# Minibinder mutations against a Prevotellaceae DUF4252 protein

The target was a DUF4252 domain-containing protein from unclassified Prevotellaceae, possibly one domain of it.

Target sequence: MKRLVILLAFTACQLFAMAQKELHIGPLFEGKIVPHDQMVETRVRGRSLSKYGLTYFHSLRFEPSGKEEKTLKKLLKEDMAERASQEYKCYIDDEKDLYQVFMQLPAVNGKNRMLCYKQHYDRVLVIYMEGPGASFNTLEKMSNK

Starting minibinder: MREREEENYEEAAAEGKRILEEAGVDGSDVVDVIIYLLGSDDVWDEQAIRLLKALAALLAEDDEDLVIDVRFGNRELEVEVSND

All structures and binding effects here came from computation, and none was measured.

## Step 1: D41R, D65L and E78S

In the starting design, the initial reference, D41 formed a salt bridge with target R123 and a hydrogen bond to target H120. D65 paired its backbone with target R47, and E78 grazed target V5 and L8. Mutating all three left predicted affinity about the same, and the reference stood. The variant could not be placed reliably on the target, so this was weak evidence that the three acids were dispensable.

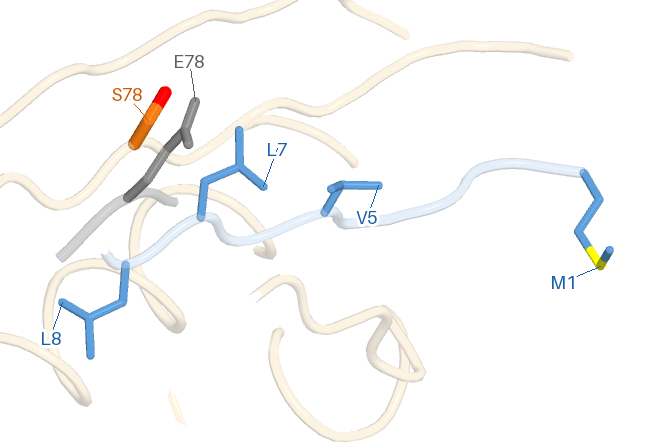
Binder E78S near target M1, V5, L7 and L8, with the old side chain gray, the new one orange and target residues blue. Only one of the repeated predictions is pictured each time, with dashes for its possible hydrogen bonds; some don't hold up in repeat predictions, and the text doesn't count them.

## Step 2: L38D and V70S

L38, in the binder's second helix, lightly touched target T42, S59, R61 and L125, while V70, in its first strand, brushed target V40, E41 and T42. The double mutant was a poorer predicted binder and was dropped. Its pose was uncertain, but two polar replacements may have removed useful nonpolar surface.

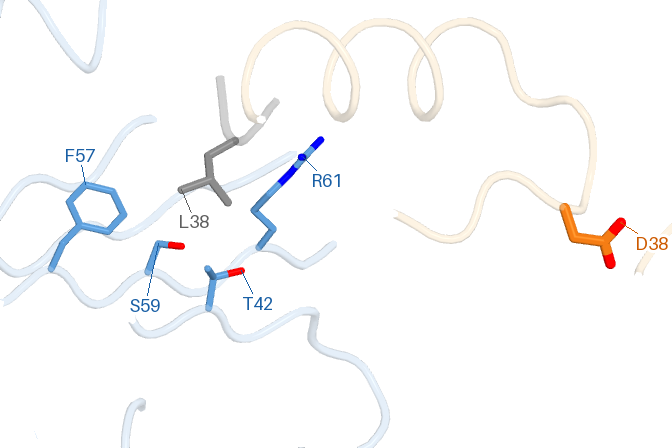
L38D, overlaid on the earlier pose, with target T42, F57, S59 and R61.

## Step 3: V67G

Binder V67 lay against target R45 and shared backbone hydrogen bonds with it. Glycine was predicted to be tolerated, though it did not change the reference. The side-chain packing disappeared while the strand pairing survived, suggesting that the backbone mattered most here.

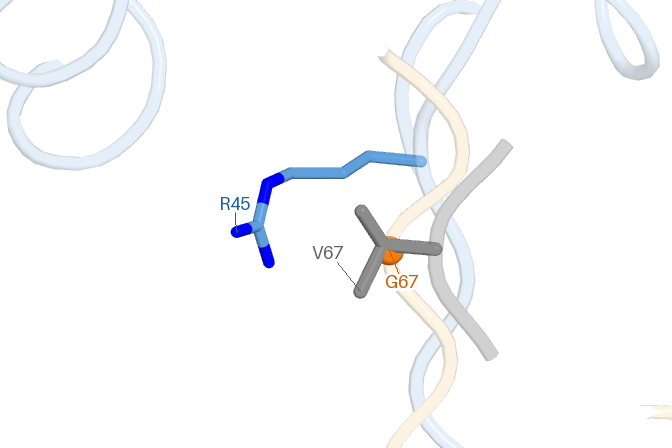
V67G beside target R45.

## Step 4: L37N and D41E

Helical L37 only skimmed target R61, and loop residue D41 held target H120 and R123. These mutations were predicted to impair binding and were not kept. No dependable pose emerged. Asparagine favors helices less than leucine does, a possible cost, but the two effects could not be separated.

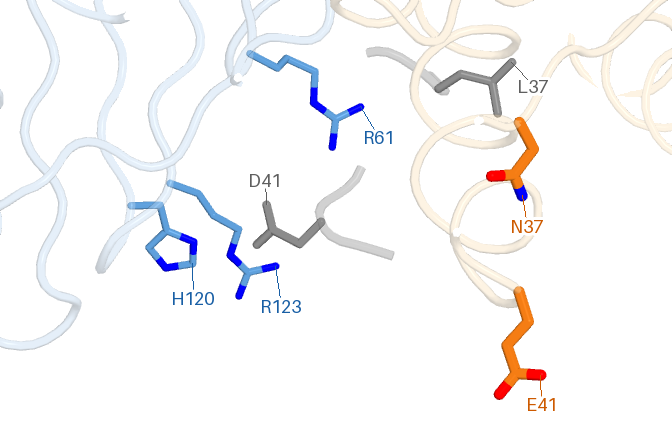
L37N and D41E, overlaid on the earlier pose, with target R61, H120 and R123.

## Step 5: F72L

F72, in the binder's first strand, rested on target V40. With leucine, predicted affinity hardly changed, and the reference stayed. L72 made only glancing contact with target M39 and V40, so the aromatic ring probably contributed little.

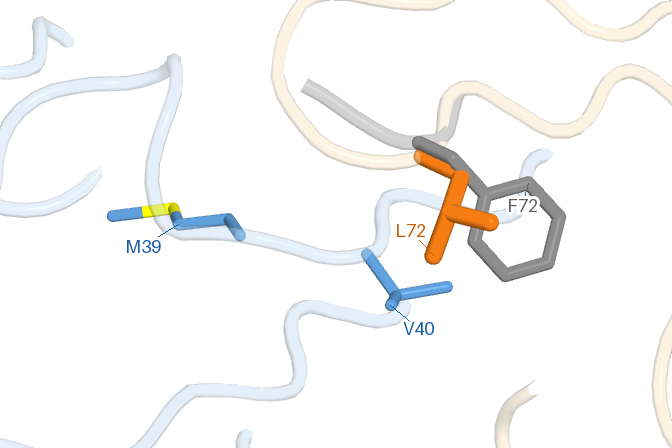
F72L beside target M39 and V40.

## Step 6: E7M

E7 sat in the binder's first helix, without lasting contact with the target. The methionine variant was predicted to bind better and became the reference. M7 made no steady contact either, but the pose shifted: binder V70 settled on target T42, and binder D41 moved its salt bridge from target R123 to K118. The effect seemed indirect, and the contacts did not reveal its cause.

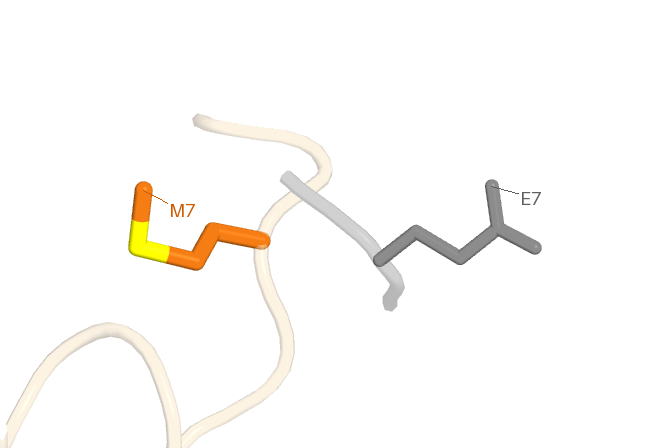
E7M, with no target residue near enough to draw.

## Step 7: A23Q, V30W and D63S

Binder A23 and V30 barely reached target K145 and S48, respectively. Loop residue D63 formed a salt bridge with target R47 and hydrogen bonds to target R47 and S48. Predicted affinity decreased, and the mutations were discarded. Without a reliable pose, both the lost charge at 63 and the bulky tryptophan at 30 remained plausible causes.

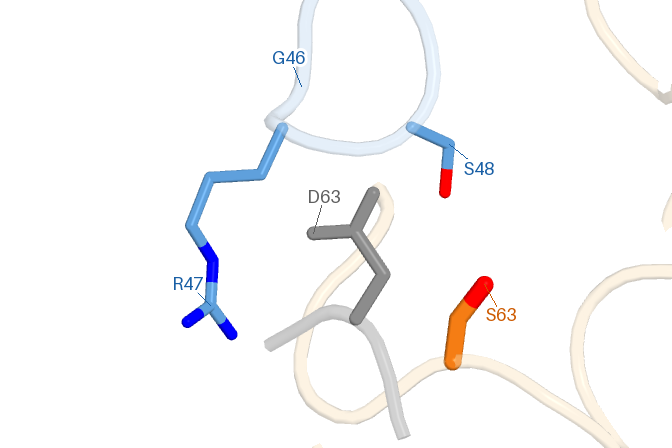
D63S, overlaid on the earlier pose, with target G46, R47 and S48.

## Step 8: V30I and I35A

In the binder's second helix, V30 grazed target S48, and I35 pressed against target Y52 and M142. The pair was predicted to be damaging and was set aside. The new contacts were uncertain. Alanine may have left a gap in this combination, though the added bulk at 30 could also have been responsible.

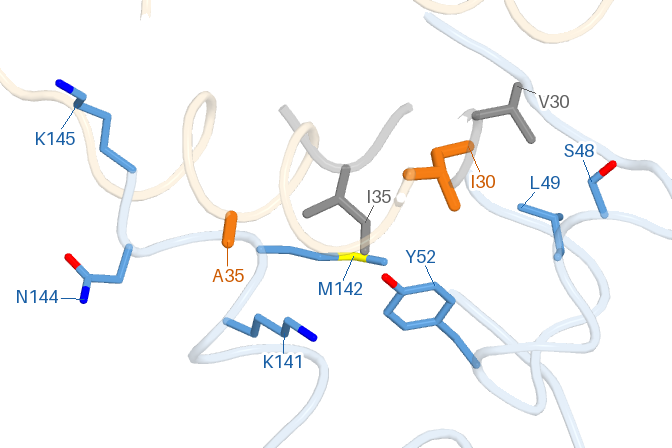
V30I and I35A, overlaid on the earlier pose, with target residues including S48, Y52, M142 and K145.

## Step 9: D29S

D29, in the loop before the binder's second helix, formed a salt bridge with target K51. The serine variant was predicted to bind worse, so aspartate stayed. No pose was convincing, but neutral serine could not have supplied the charge pair, which probably helped this reference.

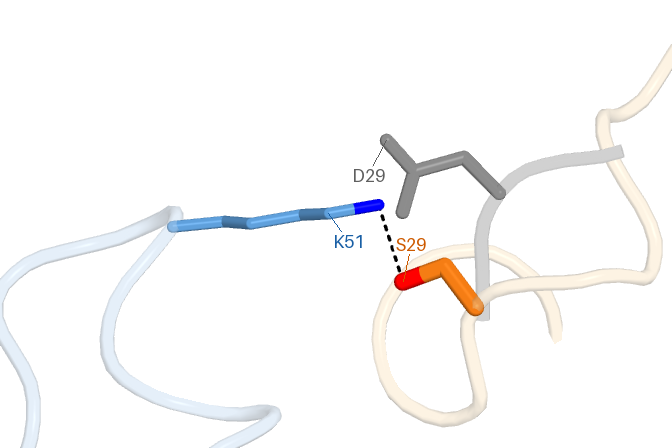
D29S beside target K51.

## Step 10: L38K, D41E and V67A

Binder L38 now packed against target T42 and F57, D41 engaged target K118, H120 and R123, and V67 paired with the backbone of target R45. Predicted affinity decreased sharply, and none of the mutations was adopted. The pose was unresolved. Since even glycine had been tolerated at 67 and D41E preserved charge, the likeliest cause was a lysine facing the target's hydrophobic F57.

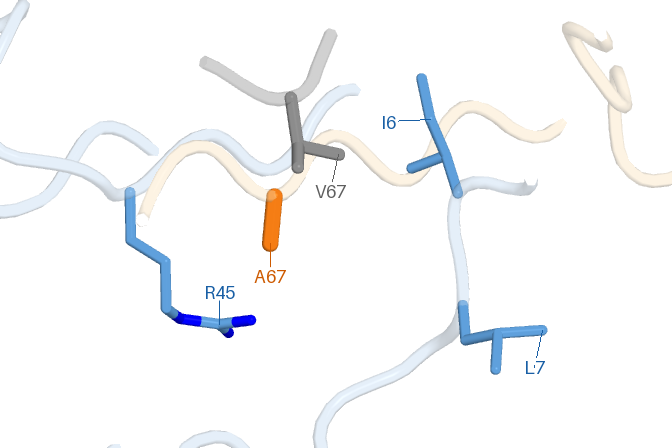
V67A with target I6, L7 and R45.

## Step 11: D32E, I49V and R71L

Binder D32 hydrogen-bonded to target Y52, and I49, in the third helix, brushed target V40. R71 paired its backbone with target E41 and sat near the like charge of target R43. This set gave a poorer predicted binder and went no further. Any relief of repulsion at 71 was apparently outweighed, but no trustworthy pose showed how.

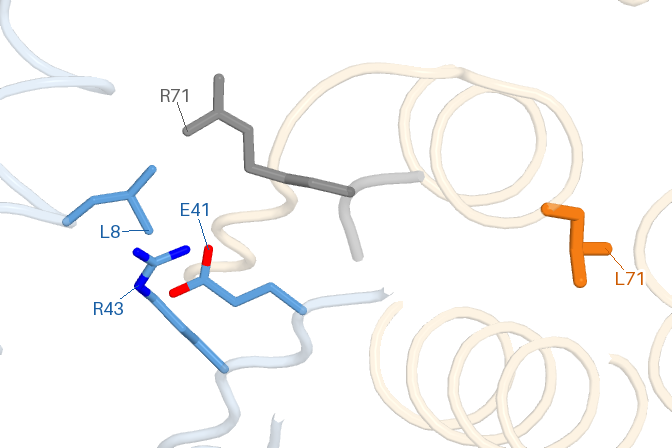
R71L, overlaid on the earlier pose, with target L8, E41 and R43.

## Step 12: A23L

A23, in the binder's first helix, had only marginal contact with target K145. Leucine was predicted to impair binding, and alanine was retained. The variant had no reliable pose, and contacts did not explain the loss. Both larger residues tried here appeared in poorer predicted binders, perhaps because space was limited.

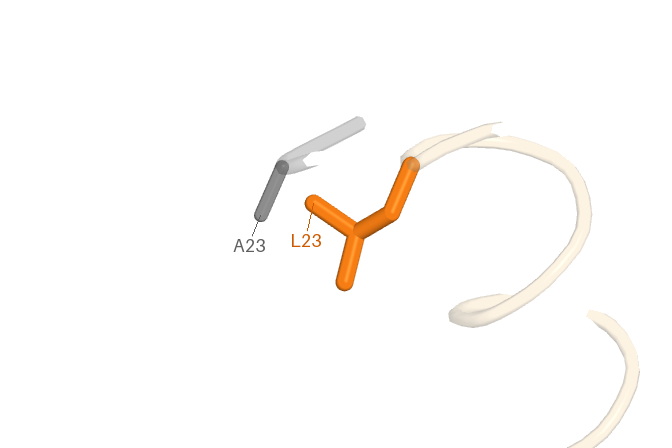
A23L, overlaid on the earlier pose, with no target residue near enough to draw.

## Step 13: D63L, L66M and R71F

Binder D63 gripped target R47 and S48, L66 skimmed target V44, R45 and G46, and R71 paired with target E41. The triple mutant was predicted to bind far worse and was rejected. It could not be positioned with confidence. Leucine lacks aspartate's charge and side-chain hydrogen bonding, making 63 a plausible source of the loss, though not an isolated one.

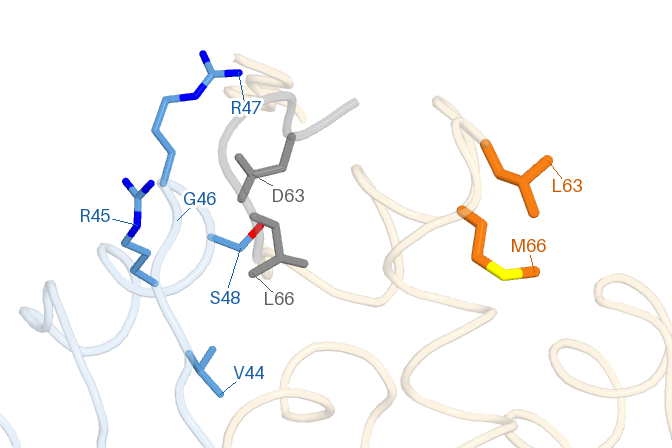
D63L and L66M, overlaid on the earlier pose, with target V44, R45, G46, R47 and S48.

## Step 14: I35G

Binder I35 lay on target Y52 and M142. Glycine was predicted to be severely damaging, leaving the reference unchanged. The pose was uncertain, but glycine removes the whole side chain and tends to destabilize helices, so both packing and local structure may have suffered.

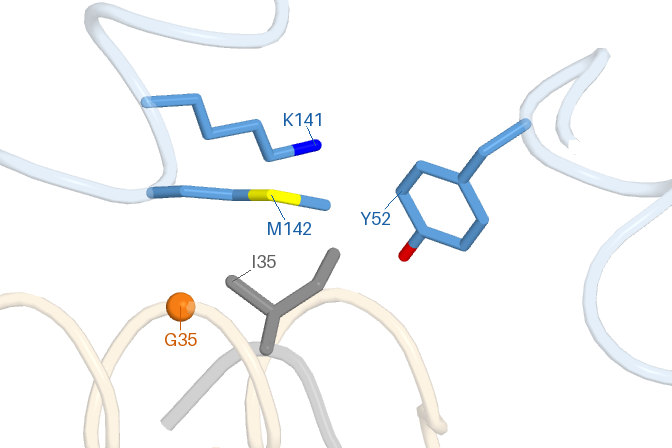
I35G, overlaid on the earlier pose, with target Y52, K141 and M142.

## Step 15: I35A, L38V and D41E

Binder I35 contacted target Y52 and M142, L38 contacted target T42 and F57, and D41 reached target K118, H120 and R123. Together, the mutations were predicted to improve binding, and all three joined E7M in the new reference.

A35 packed against target M142 and K145. V38 met target F57 and I127, and its backbone hydrogen-bonded to target R61. E41 kept the aspartate's partners and added packing on target H120, while binder D42 gained a salt bridge with target R123. Smaller nonpolar side chains may have let the helix seat better, with alanine preserving helicity as glycine would not. Yet I35A and D41E had each appeared in poorer predicted binders, so the gain could be credited only to the combination.

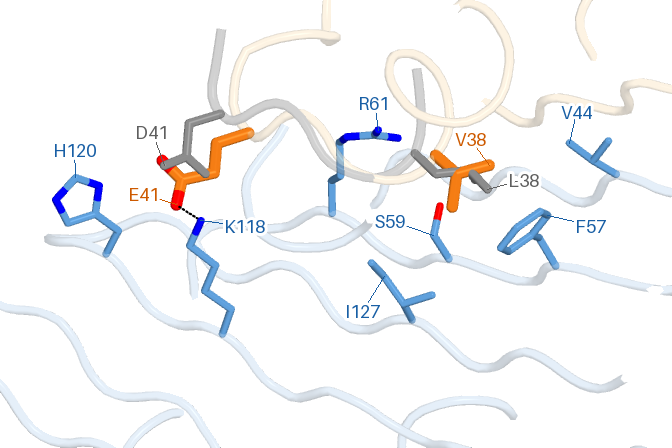
L38V and D41E with target residues including F57, R61, K118, H120 and I127.

## Step 16: S40D

The backbone of binder loop residue S40 hydrogen-bonded to target R61. With aspartate, predicted affinity decreased greatly, so serine remained. D40 scarcely touched that arginine, and the pose shifted, separating binder V31 from target Y52 and binder I34 from target V44. Another acid beside binder E41 and D42 may have distorted the loop despite the attractive charge nearby.

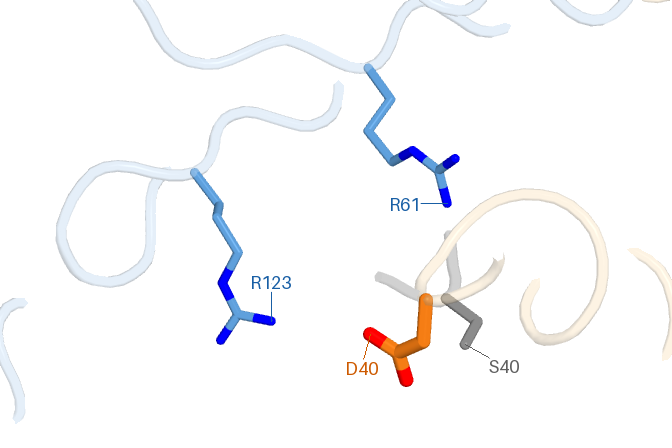
S40D with target R61 and R123, the old binder overlaid on the new pose.

## Step 17: D63N, L66F and F72Y

Binder D63 contacted target G46, R47 and S48, including its salt bridge to the arginine. L66 grazed target V44, R45 and G46, and F72 rested on target V40. The variant was a poorer predicted binder and was not carried forward.

In a shifted pose, N63 only brushed target K2, F66 made slight contacts, and Y72 packed on target M39 and V40. All three replacements of D63 had accompanied predicted losses, suggesting that its charge mattered, although none was tested alone.

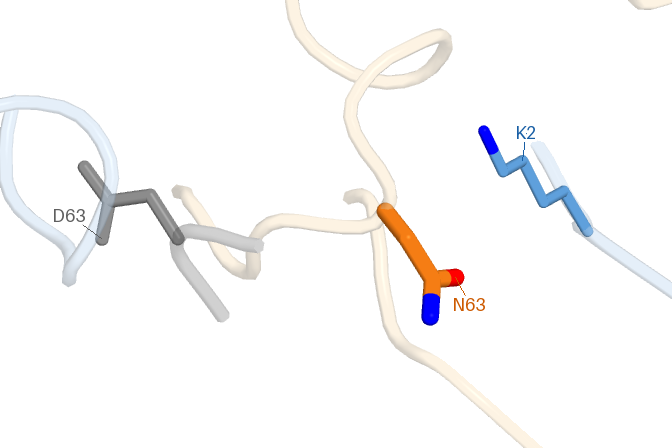
D63N near target K2, the old binder overlaid on the new pose.

## Step 18: V31L and E64N

V31, in the binder's second helix, packed against target Y52, while loop residue E64 barely met target R47. The double mutant was a much better predicted binder and became the reference.

L31 spanned target Y52 and M142, its backbone hydrogen-bonding to the tyrosine, and N64 hydrogen-bonded to target S48. The pose shifted, bringing binder D29 and V30 onto target Y52 and breaking the salt bridge from D29 to target K51. Leucine's longer reach and asparagine's compact amide probably suited these nonpolar and polar sites, respectively, but their shares of the gain were unknown.

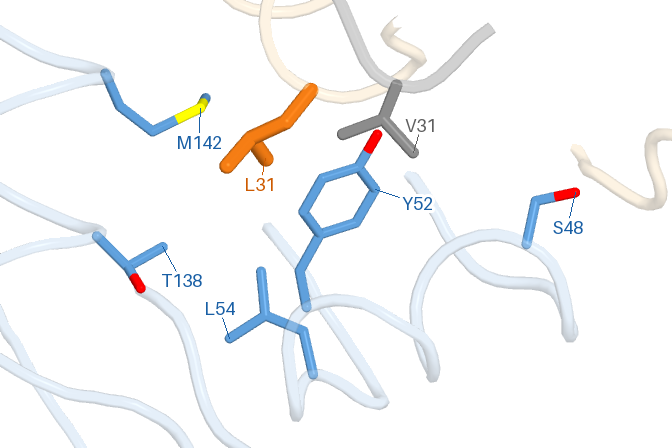
V31L with target S48, Y52, L54, T138 and M142.

## The resulting design

The best design came from step 18 and carried E7M, V31L, I35A, L38V, D41E and E64N. It was predicted to bind far better than the start, with a confidently modelled interface.

Final sequence: MREREEMNYEEAAAEGKRILEEAGVDGSDVLDVIAYLVGSEDVWDEQAIRLLKALAALLAEDDNDLVIDVRFGNRELEVEVSND

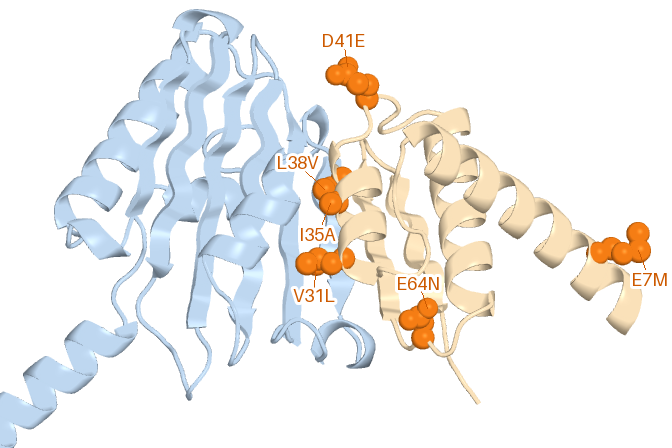
The final complex, with the target pale blue, the binder pale orange and the mutated side chains as orange spheres.

## What the predictions favored

The predictions favored a nonpolar helix face. Binder V30 and L31 covered target Y52, while L31, I34 and A35 shared target M142, and I34 and V38 met target F57. Fit seemed more important than bulk: the best design combined leucine at 31 with alanine at 35 and valine at 38.

Alongside it, binder D65, V67, D69 and R71 paired backbones with target R47, R45, R43 and E41, respectively, and binder I68 and V70 packed on target V44 and T42. Side chains at binder 67 and 72 could shrink with little predicted effect.

Acids suited the target's arginines: binder E41 paired with target R123, D65 with R47, D69 and E76 with R43, and E78 with R45. Small polar residues completed the interface, with binder N64 bonding to target S48 and the backbone of binder S40 to target R61.

As single mutations, the predictions disfavored glycine at binder 35, aspartate at 40, leucine at 23 and serine at 29. Combined mutations also cautioned against a charge at 38 and against replacing D63. Outcomes depended on context, and the predicted benefit of E7M showed that positions outside the interface could matter too.